# Designing a nanobody against an IrrE N-terminal-like domain

The surface covered by the binder ran across several strands, an adjoining loop and neighbouring helices, mixing acidic side chains with exposed aromatic rings. It belonged to an IrrE N-terminal-like domain-containing protein from Gammaproteobacteria, and the binder was a 121-residue nanobody.

Target sequence: MIYIEGGTKTQRALSKELYYFCSQELAIKKQIDIDLKIQDIENAQAWTDHEGEGKFYIDIEKDLSSDQFITAFCHEMIHVIQHLRDKPISEKEAYQMESGLSEQFKLLNKN

Starting nanobody: QVQLVESGGGLVQAGGSLRLSCAASGFTSSSARMAWYRQAPGKEREWVAAIQLSNGDTRYADSVKGRFTISRDNAKNTVYLQMNSLKPEDTAVYYCNVRIPEGGRTYYDYWGQGTQVTVSA

Predicted complex (target, then binder):
């Protein structure tokens, strides 16, 4: 389940759509809870933290274009799956995977 | 190099309070984020609270919200965790963390050695 605080109506709608899309594409089968805050974050576009037991906290920079927002959200969801699979956090893996995920989302939602 | 030294842990009765300190050195960025994590025996390390150093914005895990307060002394490069209404479930090693952005969505975490907090019934 995703709880969203802050952001524009468009950003909140994108977040819900992206949550379901990424959950399907990353094959997230467990019940997870995401507490998303869309807010000003200096010198960063997004963060992910894990409280444990499938509870995640994500922050995303409010002042992003829709393309940047989609990409940042996908990047953080890759960190979610890294945690769920007990893998070390890898920024290299997240950057390698984010563009494929974000481009597929944009294609499916344009057509 | 980045160094983080935690202190202030100890044994306390349920309902009691402790204040943890994290002395930080080896970085100069106001863009850094400092945080507390904890790890109980047999459990994974869990995020507890964070503070953005540039603007003082804070965020808390649901399990500690309303009981714990993270703060920073800007003059001393030190971060604190005030822990009130402690419960046996708060028993863990508490780690200080600094997260330094390197551009875009890339960041690096640095860790202290931890300080033990034990809450007895």
């Amino acid at each position: 389940m995703i709880y969203i605080e802050g952001g524009t109506k468009t950003q909140r709608a994108l977040s819900k759509e992206l949550y379901y899309f990424c959950s399907q594409e990353l094959a997230i089968k467990k019940q997870i809870d995401i507490d998303l805050k869309i807010q000003d974050i200096e010198n960063a576009q997004a963060w992910t933290d894990h409280e444990g037991e499938g509870k995640f906290y994500i922050d995303i920079e409010k002042d992003l274009s829709s393309d940047q927002f989609i990409t940042a959200f996908c990047h953080e969801m890759i960190h979610v799956i890294q945690h769920l699979r007990d893998k070390p956090i890898s920024e290299k893996e997240a950057y390698q995977m984010e563009s494929g995920l974000s481009e597929q989302f944009k294609l499916l939602n344009k057509n | 190099q980045v160094q983080l030294v935690e202190s202030g842990g100890g044994l306390v009765q349920a309902g009691g309070s402790l204040r943890l300190s994290c002395a930080a050195s080896g970085f100069t960025s106001s863009s850094a984020r400092m945080a507390w994590y904890r790890q109980a025996p047999g459990k994974e390390r869990e995020w507890v609270a964070a503070i953005q150093l540039s603007n003082g914005d804070t965020r808390y895990a649901d399990s500690v919200k309303g009981r714990f307060t993270i703060s920073r002394d800007n003059a001393k490069n030190t971060v604190y965790l005030q822990m009130n209404s402690l419960k046996p479930e708060d028993t863990a090693v508490y780690y200080c963390n600094v997260r330094i952005p390197e551009g875009g969505r890339t960041y690096y975490d640095y860790w202290g050695q931890g300080t033990q907090v034990t809450v007895s019934a």

All structures and outcomes here were predicted computationally, and none was checked by experiment. Each trial mutated the best design so far, called the parent. Residues are numbered sequentially along each chain rather than by an antibody scheme, and CDR1 to CDR3 are the nanobody's variable loops.

## 1. Position 105 in CDR3

The first trial put asparagine in place of the binder's Arg105, which hydrogen-bonded to the target's Gln45 and Tyr95, packed against Ala72, His75 and Tyr95, and formed a salt bridge with Glu98. The predicted consequence was weaker binding, so the parent stayed. The mutant could not be placed reliably on the target. Asparagine was probably too short to span this site.

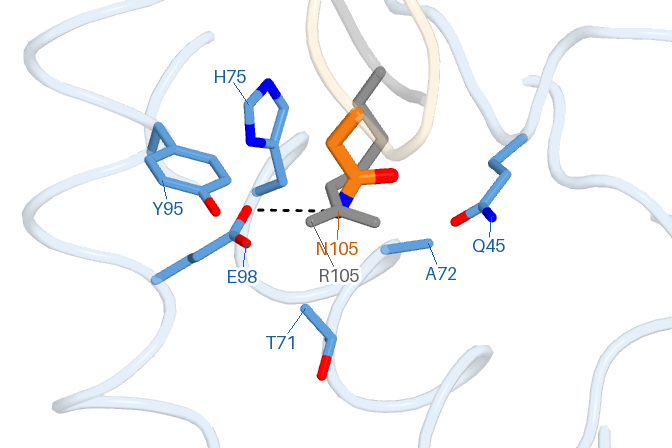
Asparagine in place of binder Arg105 near target Gln45, His75, Tyr95 and Glu98, with the old side chain gray, the new one orange and target residues blue. Dashes in these pictures mark polar contacts in a single prediction; the discussion ignores those that don't recur across predictions.

## 2. Position 33 in CDR1

Tyrosine went in place of the binder's Arg33, which lay against the target's Trp47 and paired with Asp49. The model said this weakened the interface, and the mutation was dropped. No dependable bound structure emerged, but losing the positive charge beside Asp49 was a plausible cause.

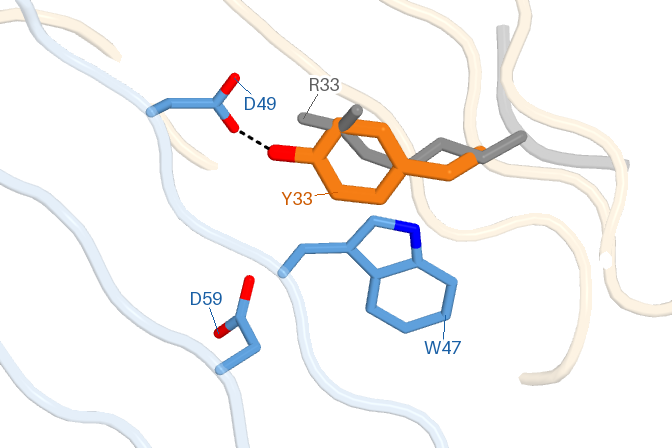
Tyrosine in place of binder Arg33, with target Trp47, Asp49 and Asp59.

## 3. Positions 33 and 105

This trial combined lysine in place of Arg33 with histidine in place of Arg105. These binder arginines formed salt bridges with the target's Asp49 and Glu98, respectively. Predicted affinity trailed the parent's by far, and both mutations were discarded. The binding position was uncertain, and the loss could not be assigned to either change.

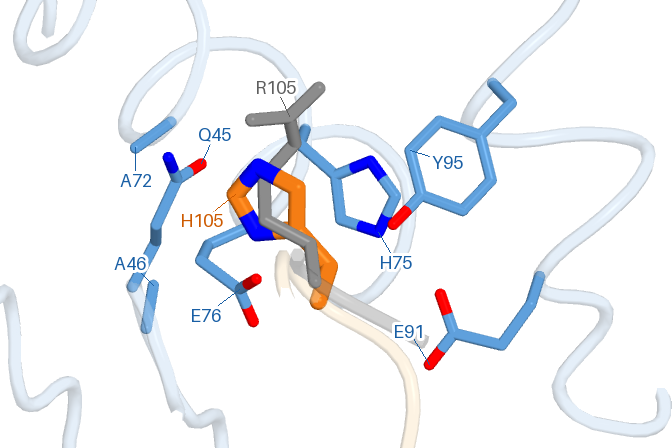
Histidine in place of binder Arg105, with target Gln45, Ala72, His75 and Tyr95.

## 4. Position 107 in CDR3

Threonine was tried in place of the binder's Tyr107, whose ring rested on the target's Trp47. The computed verdict was roughly neutral, and tyrosine stayed. Thr107 hydrogen-bonded through its backbone to the target's Glu91, while binder Asn55 gained hydrogen bonds and the framework lost some. The ring seemed dispensable, perhaps because these changes balanced out.

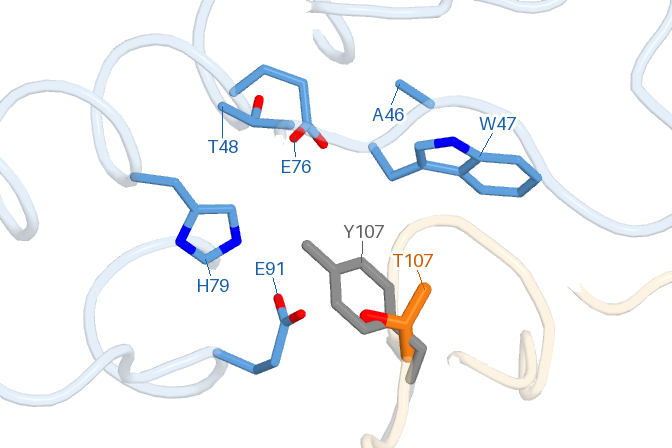
Threonine in place of binder Tyr107, with target Trp47 and Glu91.

## 5. Position 104 in CDR3

Glutamine went in place of the binder's Gly104, which shared a backbone hydrogen bond with the target's Gln45. The predicted consequence was stronger binding, and this design became the parent.

Gln104 packed on the target's Ala44 and hydrogen-bonded through its backbone to Tyr95. The backbones of binder Gly103 and Thr106 now bonded to Gln45, while those of Arg105 and Thr106 released Tyr95. Replacing a flexible glycine may have favored a better-fitting loop shape.

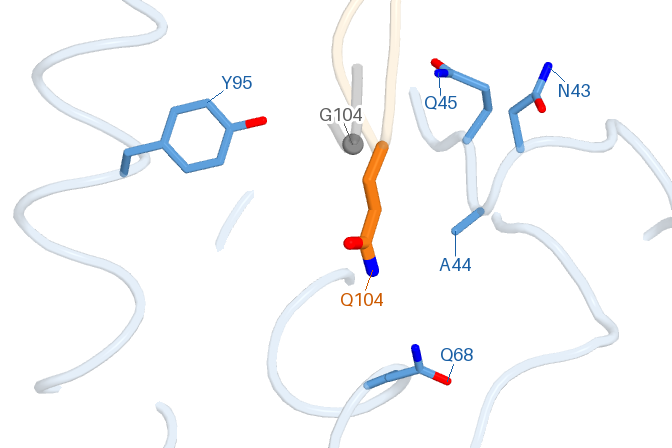
Glutamine in place of binder Gly104, with target Ala44, Gln45 and Tyr95.

## 6. Position 59 in CDR2

Lysine was put in place of the binder's Arg59, which formed salt bridges with the target's Asp35 and Asp59, hydrogen-bonded to the Asp35 backbone, and packed on Lys37 and Tyr57. The model said this greatly weakened the interface, so arginine stayed. No convincing complex was obtained. Charge alone seemed insufficient: arginine's broad guanidinium group can bridge several acceptors more readily than lysine's amine.

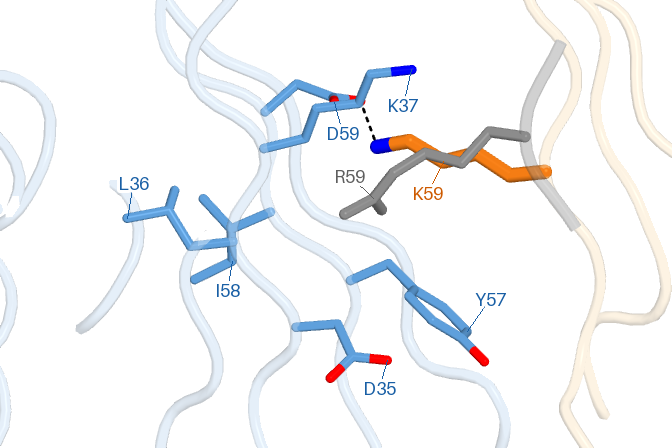
Lysine in place of binder Arg59, with target Asp35, Lys37, Tyr57 and Asp59.

## 7. Positions 99 and 107

The binder received leucine in place of Arg99 and phenylalanine in place of Tyr107. Both old residues packed on the target's Trp47, and Arg99 also paired with Asp49. Predicted affinity fell far below the parent's, and neither mutation was kept. The mutant had no reliable placement. Losing the salt bridge was a reasonable suspect, though this trial could not separate the changes.

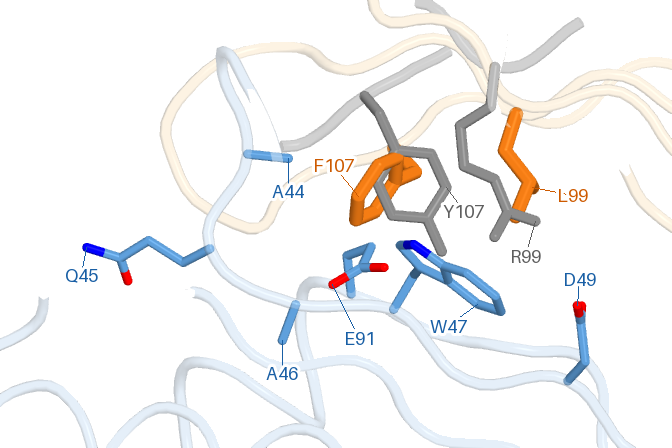
Leucine in place of binder Arg99 and phenylalanine in place of Tyr107, with target Trp47, Asp49 and Glu91.

## 8. Position 105 in CDR3

Tryptophan went in place of the binder's Arg105, which in this parent touched the target's Ala72, paired with Glu98 and shared a backbone hydrogen bond with Ala44. The computed verdict was a gain, making this the new parent.

Trp105 kept the backbone bond, hydrogen-bonded to Glu98 and packed against the target's Ala46, Leu64, Gln68, Thr71, Ala72 and His75. Its large indole ring probably filled this partly nonpolar pocket well enough to outweigh the lost salt bridge.

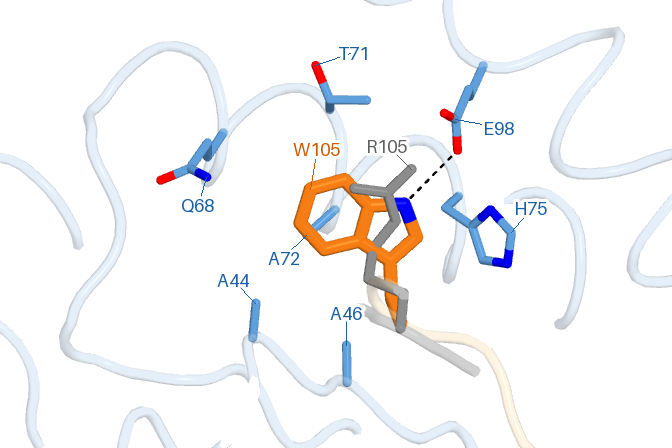
Tryptophan in place of binder Arg105, with target Ala46, Gln68, Thr71, Ala72, His75 and Glu98.

## 9. Position 106 in CDR3

Glycine was tried in place of the binder's Thr106, which packed on the target's Glu91 and Tyr95 and hydrogen-bonded to Tyr95 and Gln45. The predicted consequence was weaker binding, and the parent stayed. Gly106 made only a backbone hydrogen bond to Tyr95, and binder Trp105 lost its hydrogen bonds to Ala44 and Glu98. In this background, threonine may have helped steady the loop.

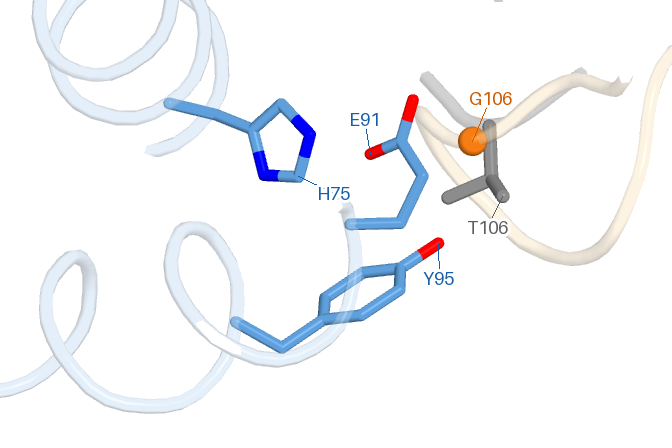
Glycine in place of binder Thr106, with target His75, Glu91 and Tyr95.

## 10. Positions 29 and 106

This trial paired phenylalanine in place of the binder's Ser29, a CDR1 residue with no consistent target contact, with glycine in place of Thr106, which touched the target's Gln45, Glu91 and Tyr95. The model said the pair strengthened the interface, and both were carried forward.

Gly106 again bonded through its backbone to Tyr95, and Phe29 made no lasting contact. Binder Arg33 gained a salt bridge to the target's Asp59, and framework contacts shifted. Since glycine alone had hurt the same parent, Phe29 made the difference in this pairing. Direct contacts did not explain how; it may have reshaped CDR1.

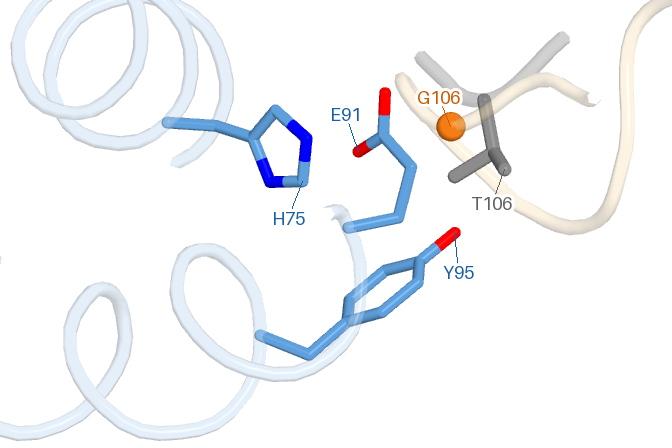
Glycine in place of binder Thr106, with target His75, Glu91 and Tyr95.

## 11. Position 106 in CDR3

Aspartate went in place of the binder's Gly106, whose backbone hydrogen-bonded to the target's Tyr95. Predicted affinity trailed the parent's, so glycine stayed. Asp106 lost that bond and lay against the target's Glu91, where the two negative charges probably repelled each other.

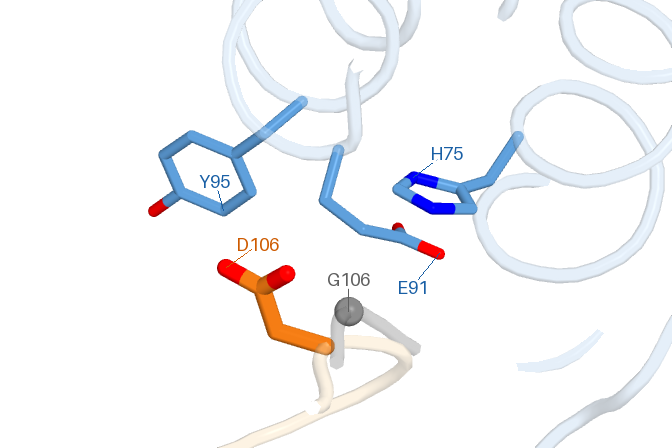
Aspartate in place of binder Gly106, with target His75, Glu91 and Tyr95.

## 12. Position 105 in CDR3

Histidine was put in place of the binder's Trp105, which now packed against the target's Ala44, Gln45, Leu64, Gln68, Ala72 and His75. The computed verdict was a loss, and the mutation was dropped. His105 hydrogen-bonded to His75, Glu98 and Tyr95 but packed only on His75 and Tyr95. The new polar contacts apparently could not compensate for leaving much of the pocket empty.

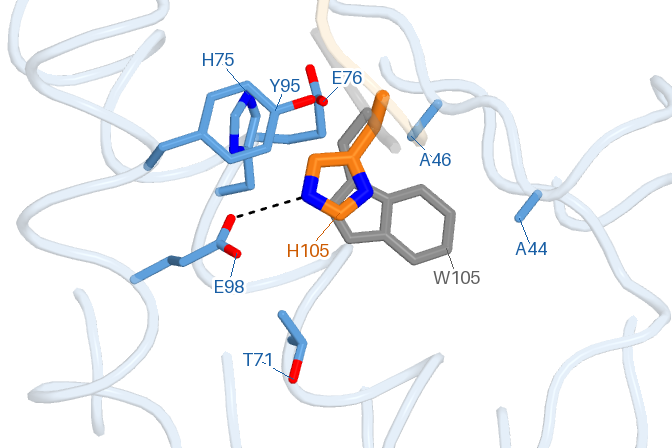
Histidine in place of binder Trp105, with target His75, Tyr95 and Glu98.

## 13. Position 105 in CDR3

Tyrosine went in place of the binder's Trp105, in the same pocket between the target's Ala44 and His75. The predicted consequence was much weaker binding, and tryptophan stayed. Tyr105 packed on Thr71, Ala72, His75 and Glu98 but missed Ala44, Gln45, Leu64 and Gln68. The pocket seemed to suit indole's size and shape more than aromatic rings in general.

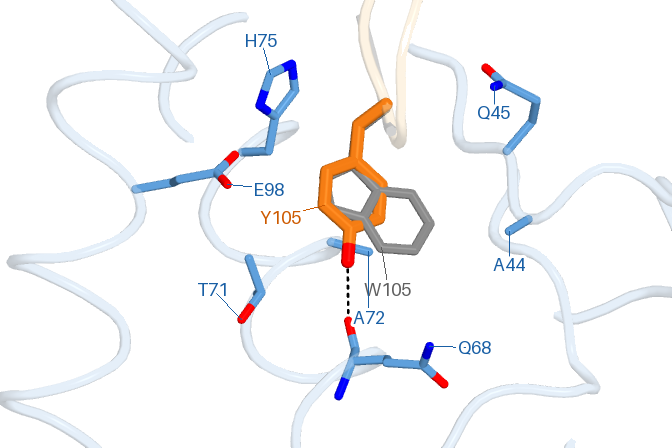
Tyrosine in place of binder Trp105, with target Thr71, Ala72, His75 and Glu98.

## 14. Position 99 in CDR3

Asparagine was tried in place of the binder's Arg99, which packed on the target's Trp47, hydrogen-bonded to the Thr48 backbone and paired with Asp49. The model said this severely weakened the interface, so it was discarded. Asn99 kept only the packing on Trp47. Like leucine earlier, it lacked the reach and charge that Asp49 probably called for.

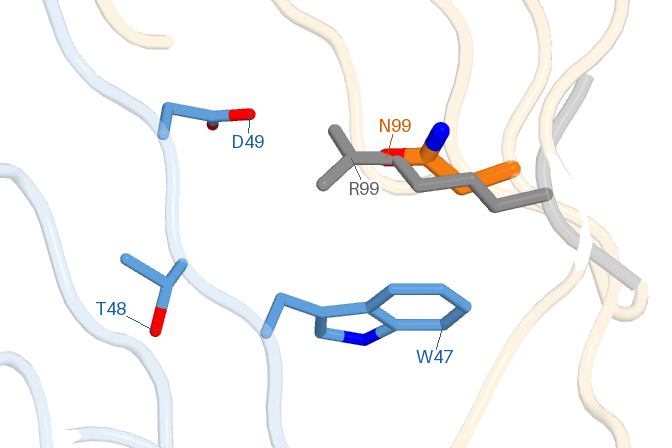
Asparagine in place of binder Arg99, with target Trp47, Thr48 and Asp49.

## 15. Position 102 in CDR3

Arginine went in place of the binder's Glu102, whose backbone hydrogen-bonded to the target's Tyr95. Predicted affinity roughly equalled the parent's, and glutamate stayed. Arg102 only grazed Tyr95. Reversing the charge probably mattered little because neither side chain had a firm partner.

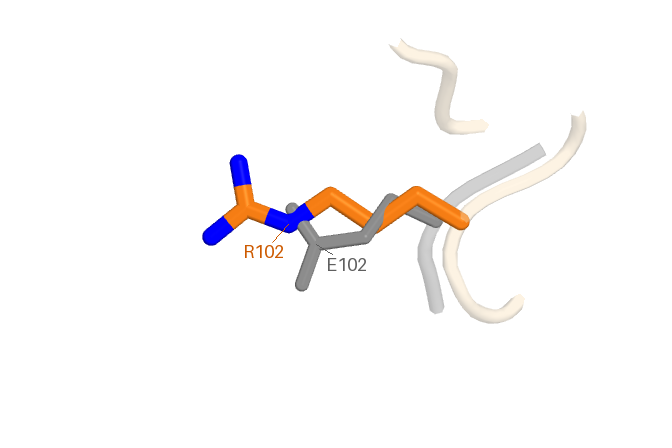
Arginine in place of binder Glu102, with no target residue near enough to draw.

## 16. Position 57 in CDR2

Leucine was put in place of the binder's Asp57, which paired with the target's Lys37, packed against and hydrogen-bonded to Gln39, and sat near the like-charged Asp59. The computed verdict was a large loss, and the parent stayed. Leu57 only packed on Gln39. The lost polar bonds evidently outweighed any relief from repulsion.

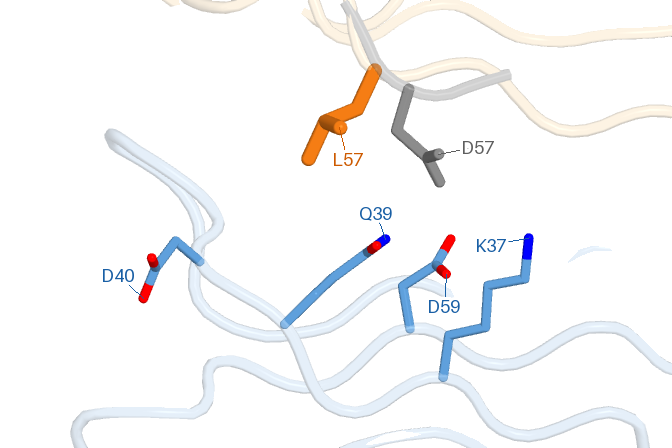
Leucine in place of binder Asp57, with target Lys37, Gln39 and Asp59.

## 17. Position 33 in CDR1

Tyrosine went in place of the binder's Arg33, which in this parent lay on the target's Trp47 and paired with both Asp49 and Asp59. The predicted consequence was much weaker binding, so arginine stayed. Tyr33 packed on Trp47 and Asp49 and hydrogen-bonded to Asp49, but a neutral ring apparently could not replace the salt bridges.

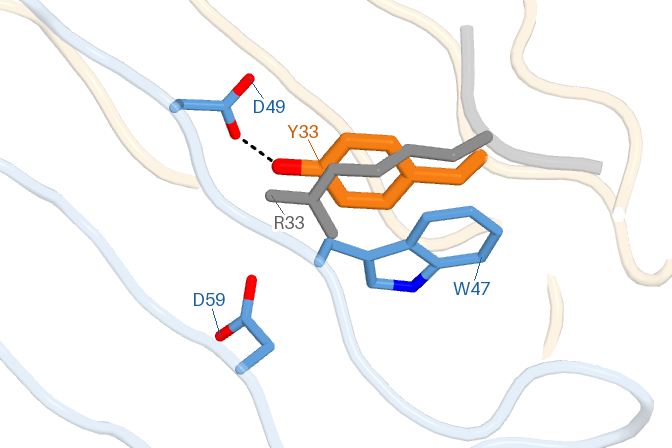
Tyrosine in place of binder Arg33, with target Trp47, Asp49 and Asp59.

## What the predictions favored

The best design came from trial 10 and carried Phe29, Gln104, Trp105 and Gly106. It was predicted to bind far better than the starting nanobody, with moderate confidence in the modelled interface.

Final nanobody: QVQLVESGGGLVQAGGSLRLSCAASGFTFSSARMAWYRQAPGKEREWVAAIQLSNGDTRYADSVKGRFTISRDNAKNTVYLQMNSLKPEDTAVYYCNVRIPEGQWGYYDYWGQGTQVTVSA

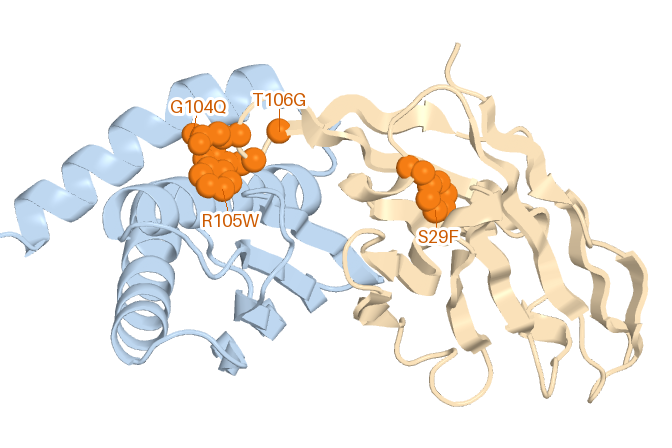
The final complex, with the target pale blue, the binder pale orange and the side chains that differ from the start as orange spheres.

Along the target's strands, the predictions favored complementary charges. Binder Arg33 and Arg99 lay on the target's Trp47 and paired with Asp49, binder Arg59 bridged Asp35 and Asp59, and binder Asp57 met Lys37 and Gln39. Neutral replacements at 33, 99 and 57 fared poorly, as did even lysine at 59.

Toward the helices, shape appeared to matter more. The predictions favored tryptophan at binder position 105, in the pocket lined by the target's Leu64, Gln68, Ala72 and His75, with glutamine at 104 and the loop backbone bonded to the target's Tyr95. Glycine at 106 was favored only alongside Phe29, while positions 102 and 107 each tolerated a very different side chain. The changes to avoid were smaller side chains at 105, an acid at 106 facing the target's Glu91, and any that broke the salt bridges along the strands.